The target was the cobalamin biosynthesis protein CbiX from Betaproteobacteria.

Target sequence: MNVAQATPLKTQPAVTTGILLFAHGSRDPVWRTPFERVLVRVSQTHTGPVALGFLEHMQPDFKQVSADLIGQGATHIRVVPLFLAAGGHVRQCIPDLIGHARIAYPSVQFESTPPLGESERVIDVLTDIALGQHEPVT

Starting minibinder sequence: SIFTPQDEESLDELADPLKFLVHFYNEFKEDGYDEDAREYQKLINIVRELIRKIVEKHGVSLEDFLDYVFNN

Backbone model:
């Protein structure tokens, strides 16, 4: 056996998932704070880069955050829309932004979760609060 | 307080989501994104009805309570 020429093991490319938290933004800067709290909590649990970007009115935007996550080594970007509701504008903007990012970074995998308001979980939480049955937050 | 301690806590915890929803409803309306604003209105209506069920048990109208929330 030639130890100096040992056949390399076949390896899967390392996967580093960046989480792109994506909010609408607001003309009123006070509304940045709730999303920054989400960023902090996700960062405490996720073992990869996490960043918060905005569609309008605030910085950084989607392009800037995508580049930041990729610069931190993300090979996969999970876009998490922090919209409690979504209609035509939001539903169109996210695929368009992802489409442009895929062209700019063809080796990076982009995926998106549904907007929060398309989930019954939001209704369930609101209902639990009204009934005094919400779970403690740690 | 007119409300029981549990109902007061529930109302306090529903007020912030309602303010959030109304704020973004108004911004989508201002930007001309009526379909998005309409989806926010659906959630606003749900939260309003949850609040109504609580406050009307105590003889408080929904609209009087909402005036307090949005003016304080």
């Amino acid at each position: 056996m030639n130890v100096a020429q040992a056949t390399p093991l076949k390896t899967q490319p390392a996967v580093t998932t960046g989480i792109l938290l994506f909010a609408h933004g607001s003309r009123d800067p006070v509304w940045r704070t709730p999303f920054e709290r989400v960023l902090v909590r996700v960062s405490q649990t996720h073992t990869g880069p996490v960043a918060l970007g905005f569609l309008e009115h605030m910085q950084p935007d989607f392009k800037q955050v995508s580049a930041d996550l990729i610069g931190q080594g993300a090979t996969h970007i999970r876009v998490v829309p922090l919209f409690l509701a979504a209609g035509g504008h939001v539903r169109q903007c996210i695929p368009d932004l992802i489409g442009h990012a895929r062209i700019a970074y063809p080796s990076v995998q982009f995926e998106s979760t549904p907007p929060l308001g398309e989930s019954e979980r939001v209704i369930d939480v609101l209902t639990d609060i009204a009934l005094g049955q919400h779970e403690p937050v740690t | 307080s007119i409300f029981t301690p549990q109902d007061e806590e529930s109302l306090d915890e529903l007020a912030d989501p309602l303010k959030f929803l109304v704020h973004f409803y108004n911004e989508f309306k201002e930007d001309g994104y009526d379909e998005d604003a309409r989806e926010y209105q659906k959630l606003i209506n749900i939260v309003r009805e949850l609040i109504r069920k609580i406050v009307e048990k105590h003889g408080v109208s929904l609209e009087d309570f909402l005036d307090y929330v949005f003016n304080n």

All structures and binding effects described here were computed, and none was measured.

## Mutant 1: Gln6Asp, Phe20Met

Both mutations fell in the binder's first helix, where Gln6 had rested against target Gly132 and Phe20 against target Trp31, Phe35 and Leu84. Predicted binding improved over the starting design, and this mutant became the incumbent. Asp6 only grazed target His134, while Met20 kept target Trp31 and Leu84 and exchanged Phe35 for Pro34. Flexible methionine may have fitted this hydrophobic patch better than a rigid ring, though neither mutation was tested alone.

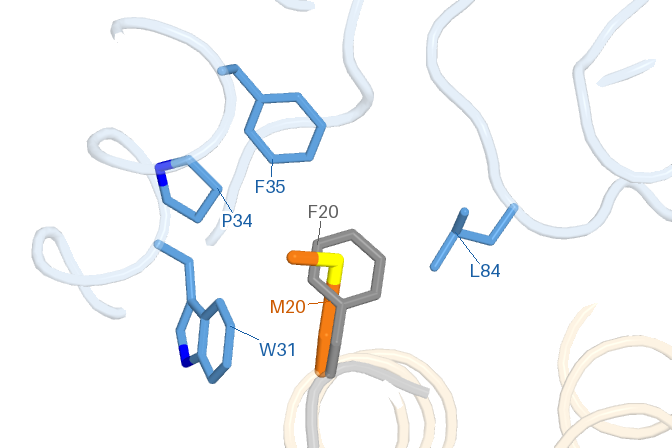
Phe20Met beside target Trp31, Pro34, Phe35 and Leu84, with the old side chain gray, the new one orange and target residues blue. In every panel, a dashed line is a polar contact in that particular model; some don't hold up in repeat predictions, and the text doesn't count them.

## Mutant 2: Glu13Gln, Asp36Asn

Binder Glu13 had touched target Ile129 and hydrogen-bonded to His134. Asp36, in the binder's second helix, had hydrogen-bonded to the target backbone at Gly87, Gly88, His89 and Val90. Computed binding went down sharply. Gln13 lay against both former partners without the hydrogen bond, and Asn36 bonded only to Gly87. A carboxylate is well suited to gathering backbone NH groups, so the neutral amide probably held this loop less well.

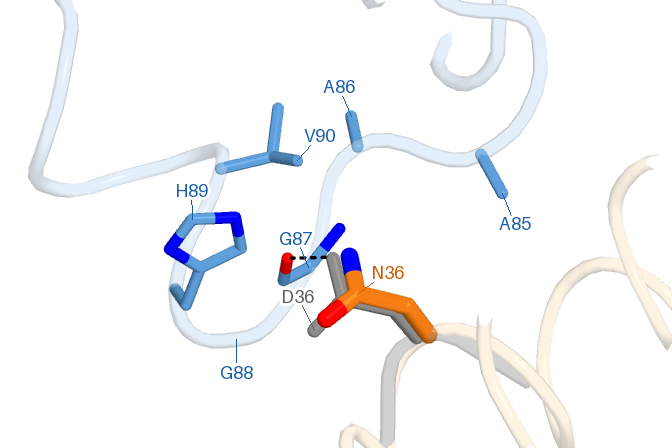
Asp36Asn at the target loop from Ala85 to Val90.

## Mutant 3: Asp6Arg, Met20Phe

In the incumbent, Asp6 had skimmed target His134, and Met20 had sat against target Trp31, Pro34 and Leu84. The mutant underperformed in silico. Arg6 bonded to the backbone of target Gly132 and Phe20 added target Phe35, but binder Ser10 stopped packing against target Ile129 and binder Glu13 lost its bond to His134. Those losses, or a poorer fit of the ring, may have outweighed the additions.

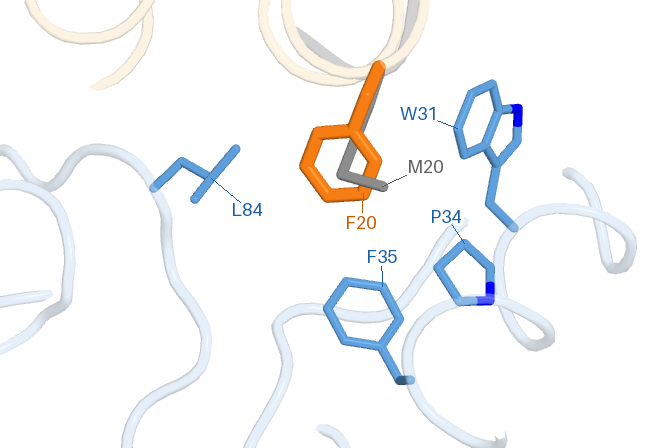
Met20Phe with target Trp31, Pro34, Phe35 and Leu84.

## Mutant 4: Lys19Tyr, His23Tyr, Phe24Tyr

On the binder's first helix, Lys19 had scarcely reached target Trp31, His23 had leaned on it and bonded to target Ser26, and Phe24 had touched target Ser26 and Phe35. The predicted loss was large. The binder could not be placed reliably, leaving no new contacts to interpret. Three tyrosines may have crowded the surface around Trp31.

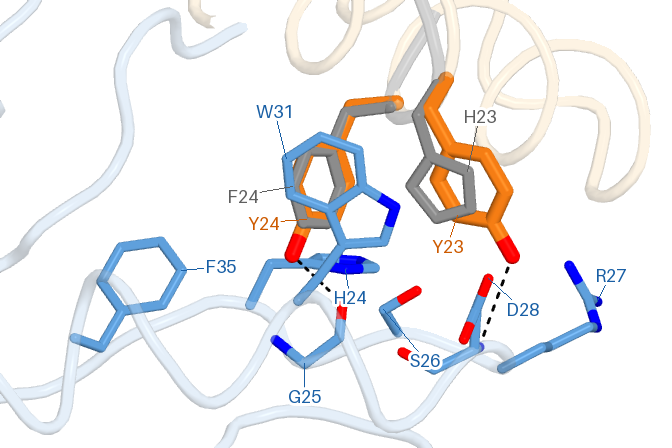
Phe24Tyr and His23Tyr near target Ser26, Trp31 and Phe35.

## Mutant 5: Phe24Thr, Asp31Lys

Binder Phe24 had covered target Ser26 and Phe35, while binder Asp31 had formed a salt bridge with target Arg27, close to target Glu56. By the model, this mutant was far less likely to bind, and its pose was uncertain. Threonine probably gave up aromatic packing, and lysine may have been repelled by Arg27 despite the acidic neighbor.

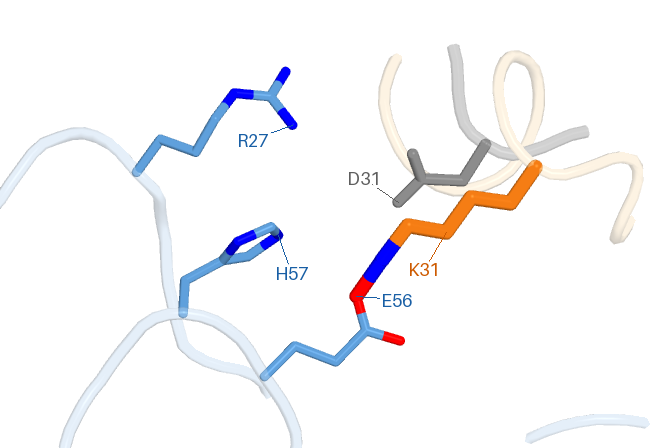
Asp31Lys with target Arg27, Glu56 and His57.

## Mutant 6: Phe28Trp, Asp36Ala

Binder Phe28 had contacted target His24 and Val90, and binder Asp36 had held the target backbone from Gly87 to Val90. Predicted binding was greatly reduced, and no dependable complex emerged. Alanine's side chain cannot accept hydrogen bonds, which likely released the loop, although the bulkier tryptophan may also have interfered.

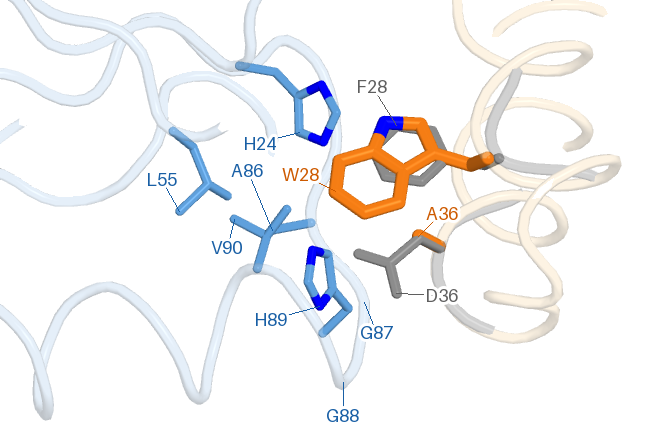
Asp36Ala and Phe28Trp laid onto the earlier pose, near target His24 and Ala86 to Val90.

## Mutant 7: Pro17Tyr, Glu35Thr

Pro17, in the binder's first helix, had hardly met target Leu126. Glu35, in the second, had touched target Gly87 and bonded to the Gly88 backbone. A predicted gain made this mutant the incumbent. Tyr17 packed against Leu126 and Thr35 kept the backbone bond, although binder Glu13 lost its bond to target His134 and binder Ile54 its contact with target Ala130. Replacing a helix-straining proline with a ring that reached a hydrophobic surface plausibly helped, but Thr35 may have contributed.

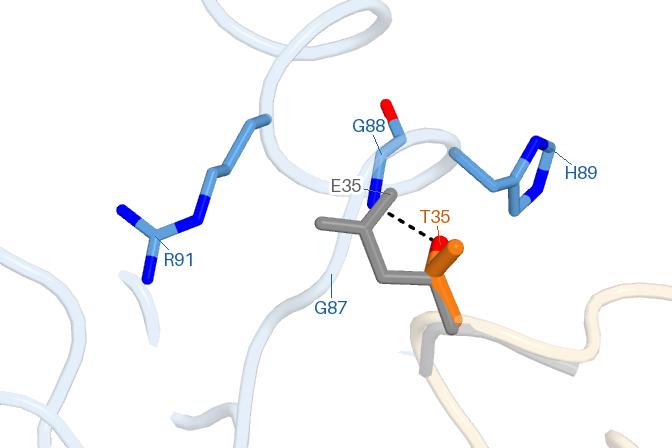
Glu35Thr beside target Gly87, Gly88, His89 and Arg91.

## Mutant 8: Glu27Gln, Asp31Ser, Glu39Asp

Of these three binder acids, Glu27 had bonded to target Ser26 and the Arg27 backbone, Asp31 had paired with the charge of Arg27, and Glu39 had touched target Ala86. Computed binding fell steeply. Gln27 bonded to target His24, Gly25 and Ser26, and Asp39 to the target backbone at Ala86 and Gly87, but Ser31 only brushed Arg27. Binder Thr35 and Asp36 lost their bonds to target Gly88 and Gly87, respectively. The new hydrogen bonds apparently could not make up for the missing salt bridge and the disturbed loop contacts.

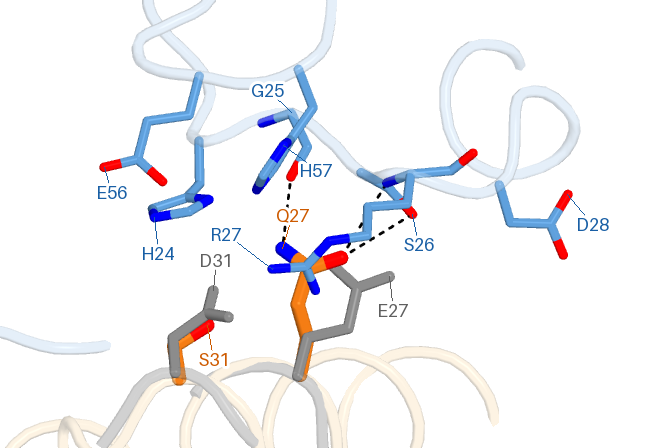
Glu27Gln and Asp31Ser with target His24 to Asp28, Glu56 and His57.

## Mutant 9: Phe28Leu, Tyr40Lys

Binder Phe28 had lain against target His24 and Val90, and Tyr40, on the second helix, against target Leu84 and Ala85. The mutant underperformed badly in silico, with no trustworthy placement on the target. Putting a charged lysine against that nonpolar surface was a plausible cause, though the leucine's share was unknown.

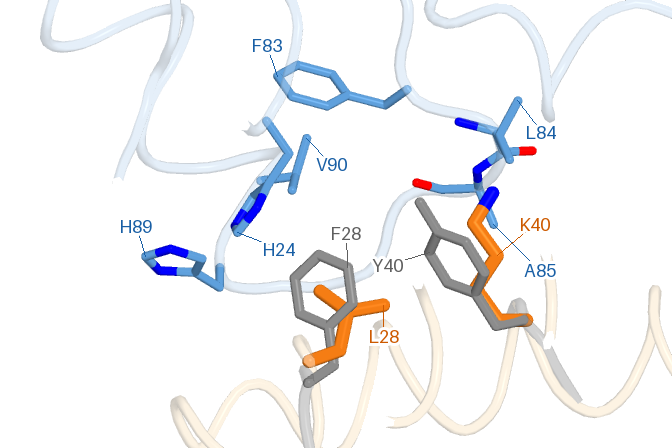
Tyr40Lys and Phe28Leu laid onto the earlier pose, near target His24, Leu84, Ala85 and Val90.

## Mutant 10: Glu9Arg, Leu21Ala, Phe28Ile

Along the binder's first helix, Glu9 had touched target His134, Leu21 target Leu84, and Phe28 target His24 and Val90. Computed binding went up, and all three mutations passed into the incumbent. Arg9 stayed on His134, Ala21 barely reached Leu84, and Ile28 kept only His24. Binder Ile54 regained target Ala130, while binder Glu30 lost its salt bridge to target Arg27 and binder Val47 left target Leu126. These contacts did not explain the gain, but position 28 evidently did not need a ring.

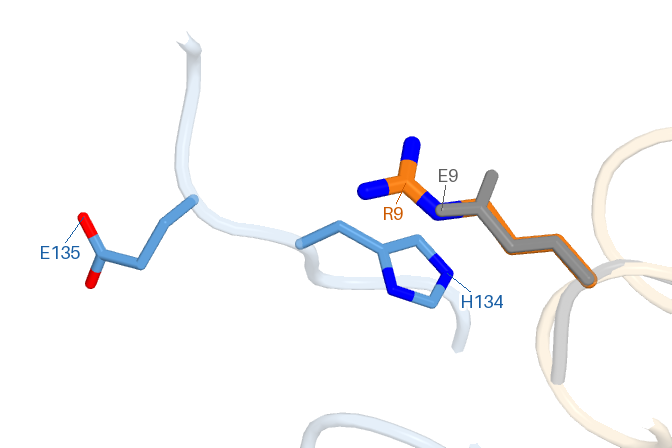
Glu9Arg beside target His134 and Glu135.

## Mutant 11: Asp6His, Met20Val

Binder Asp6 had been in marginal contact with target His134, and binder Met20 had spanned target Trp31, Pro34 and Leu84. A large predicted loss followed. His6 found no stable partner, Val20 missed Pro34, and binder Arg9 came away from His134. Short, branched valine may have lacked the reach for this patch, and it is also less favorable in a helix.

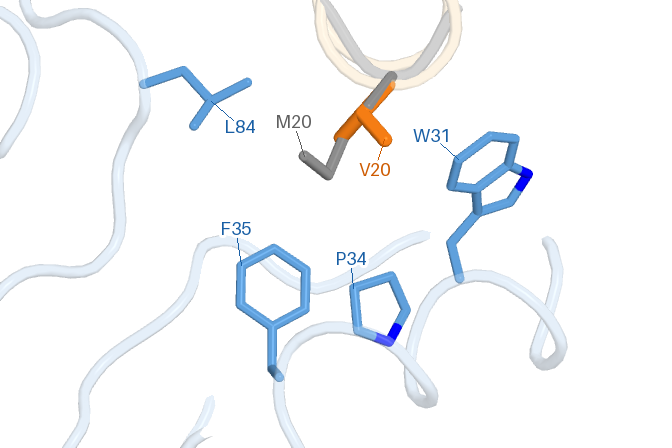
Met20Val with target Trp31, Pro34, Phe35 and Leu84.

## Mutant 12: Glu13Tyr, Phe24Tyr, Glu39Gln

In the incumbent, Glu13 had touched target Ile129, Phe24 target Ser26, Trp31 and Phe35, and Glu39 target Ala86. The model made this mutant much less likely to bind. Tyr13 extended to target His134, Glu135 and Val137, Gln39 stayed on Ala86, and Tyr24 traded packing against Trp31 for a bond to its backbone. The broader contacts did not account for the loss. Burying a hydroxyl at position 24 or removing two negative charges may have been costly.

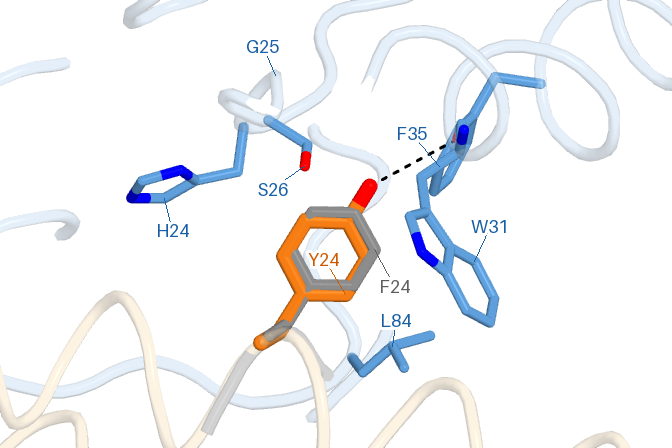
Phe24Tyr among target Ser26, Trp31, Phe35 and Leu84.

## Mutant 13: Met20Phe, Glu30Gly

Binder Met20 had rested on target Trp31, Pro34 and Leu84, while Glu30, late in the first helix, had just grazed target Arg27. Predicted binding was reduced. Phe20 again added target Phe35, and Gly30 had no lasting contact. Binder Glu27 gained a salt bridge to Arg27, and binder Asp31 a hydrogen bond to target His57. Since contacts grew, the cause may instead have been the ring's fit or glycine loosening the helix.

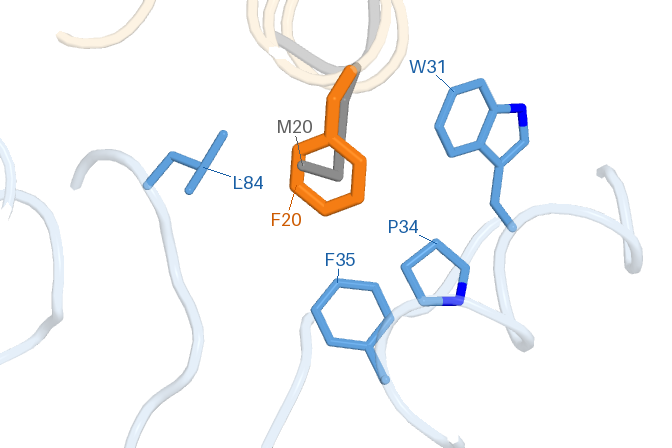
Met20Phe beside target Trp31, Pro34, Phe35 and Leu84.

## Mutant 14: Leu14Tyr, Ile54Phe

Leu14 and Ile54, one on each binder helix, had both met target Ala130, and Leu14 had also touched target Ile129. Computed binding dropped far below the incumbent's. Tyr14 kept those contacts and bonded to the target backbone at Leu126 and Ala130. Phe54 remained on Ala130, while binder Arg9 lost target His134. Two aromatic rings may have been too bulky where aliphatic side chains had fitted.

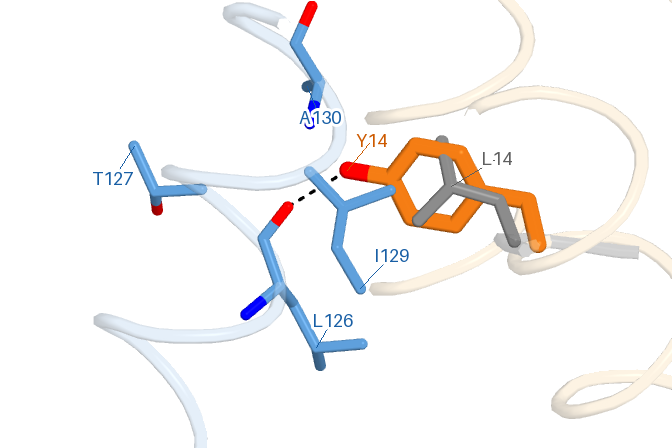
Leu14Tyr with target Leu126, Thr127, Ile129 and Ala130.

## Mutant 15: Arg9Glu, Met20Phe

Both mutations restored starting residues of the binder. Arg9 had contacted target His134, and Met20 target Trp31, Pro34 and Leu84. The result was a predicted loss. Glu9 still touched His134, and Phe20 once more added target Phe35. Every return to Phe20 had underperformed, whatever accompanied it, which suggested a preference for methionine without isolating it.

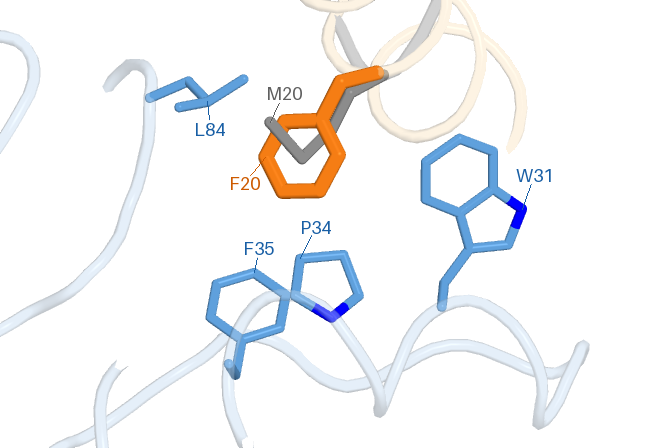
Met20Phe near target Trp31, Pro34, Phe35 and Leu84.

## Mutant 16: Glu13Leu, Ile54Ala

Binder Glu13 had leaned on target Ile129, and binder Ile54 on target Ala130. This mutant was less likely to bind, by the model. Leu13 kept Ile129, but Ala54 scarcely reached Ala130, and binder Arg9 left target His134. Binder Leu14 and Leu50 picked up target Leu126 and Thr127, respectively, which perhaps failed to offset the thinner packing at position 54 or the lost charge at 13.

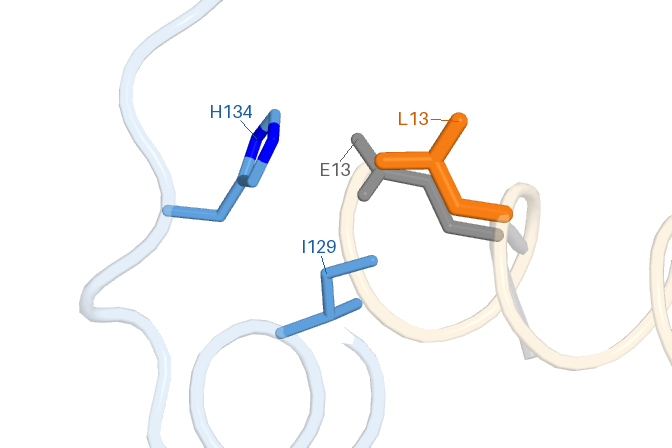
Glu13Leu beside target Ile129 and His134.

## Mutant 17: Glu27Gln, Asp36Ile, Tyr40Val

In the incumbent, Glu27 had bonded to target Ser26 and Arg27, Asp36 had gripped the target backbone from Gly87 to Val90, and Tyr40 had covered target Leu84 and Ala85. Predicted binding was severely reduced, and the model settled on no reliable pose. Isoleucine could not supply aspartate's hydrogen bonds, a likely cause in keeping with the other replacements at position 36, though each came with further mutations.

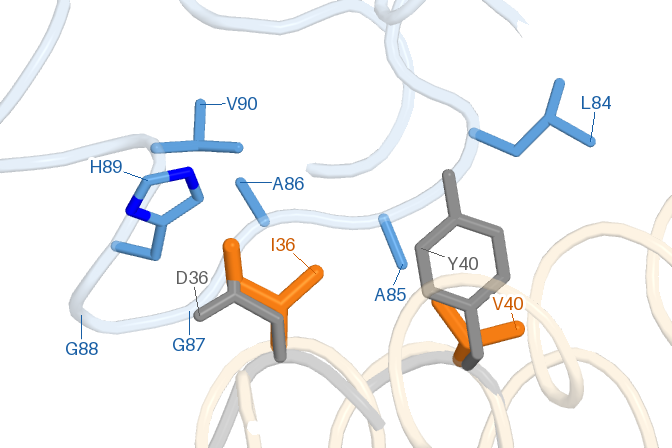
Asp36Ile and Tyr40Val laid onto the earlier pose, along target Leu84 to Val90.

## Mutant 18: Arg9Tyr, Glu39Arg

Binder Arg9 had touched target His134, and binder Glu39 target Ala86. In silico, the mutant underperformed by a wide margin. Its position on the target was too uncertain for contacts to explain why. A long, positive side chain at position 39 may have upset the loop contacts of nearby binder Asp36, but Tyr9 could not be ruled out.

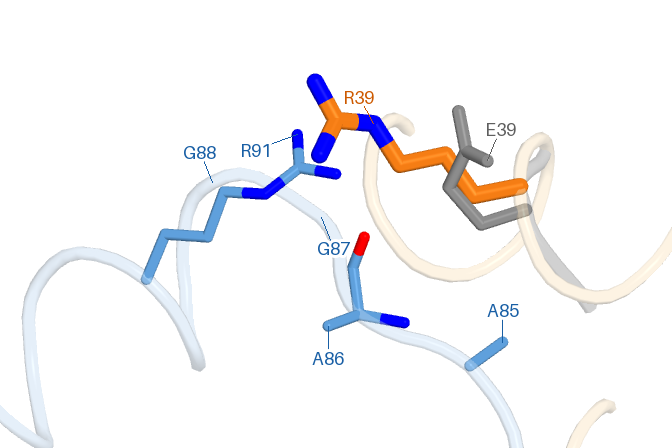
Glu39Arg laid onto the earlier pose, near target Ala85 to Gly88 and Arg91.

## The final design and what the predictions favored

Mutant 10 was the best design overall, with predicted binding greatly improved over the start. It carried Gln6Asp, Glu9Arg, Pro17Tyr, Phe20Met, Leu21Ala, Phe28Ile and Glu35Thr.

Final sequence: SIFTPDDERSLDELADYLKMAVHFYNEIKEDGYDTDAREYQKLINIVRELIRKIVEKHGVSLEDFLDYVFNN

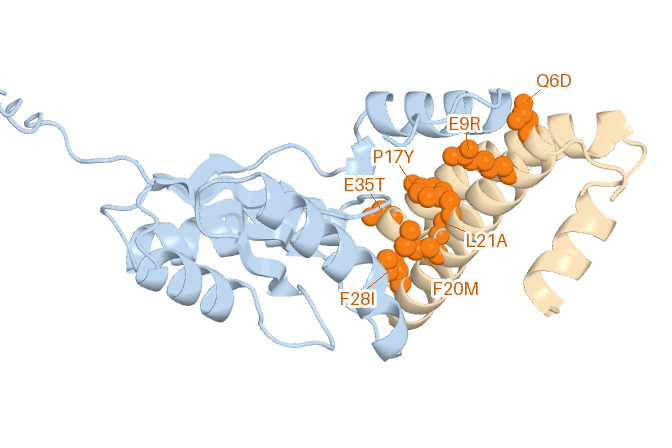
The final complex, with the target pale blue, the binder pale orange and side chains that differ from the start as orange spheres.

Because mutations always came in groups, preferences at single positions remained inferences. At the target's loops, the predictions favored polar binder residues: Asp36 bonded to the backbone from Gly87 to Val90, flanked by Thr35 and Glu39, while His23, Glu27 and Asp31 engaged target Ser26 and Arg27.

At the hydrophobic patch formed by target Trp31, Pro34, Phe35 and Leu84, they favored a binder with flexible Met20 and aromatic Phe24 and Tyr40. Along the target helix bearing Leu126, Ile129 and Ala130, they favored binder Tyr17 and aliphatic Leu14 and Ile54. Smaller side chains were tolerated at binder positions 21 and 28.

The predictions argued against replacing binder Asp36 or Tyr40, putting positive charge at 31 or 39, using valine or phenylalanine at 20 or a hydroxyl-bearing residue at 24, and placing rings at both 14 and 54. Extra contacts alone were a poor guide to predicted binding.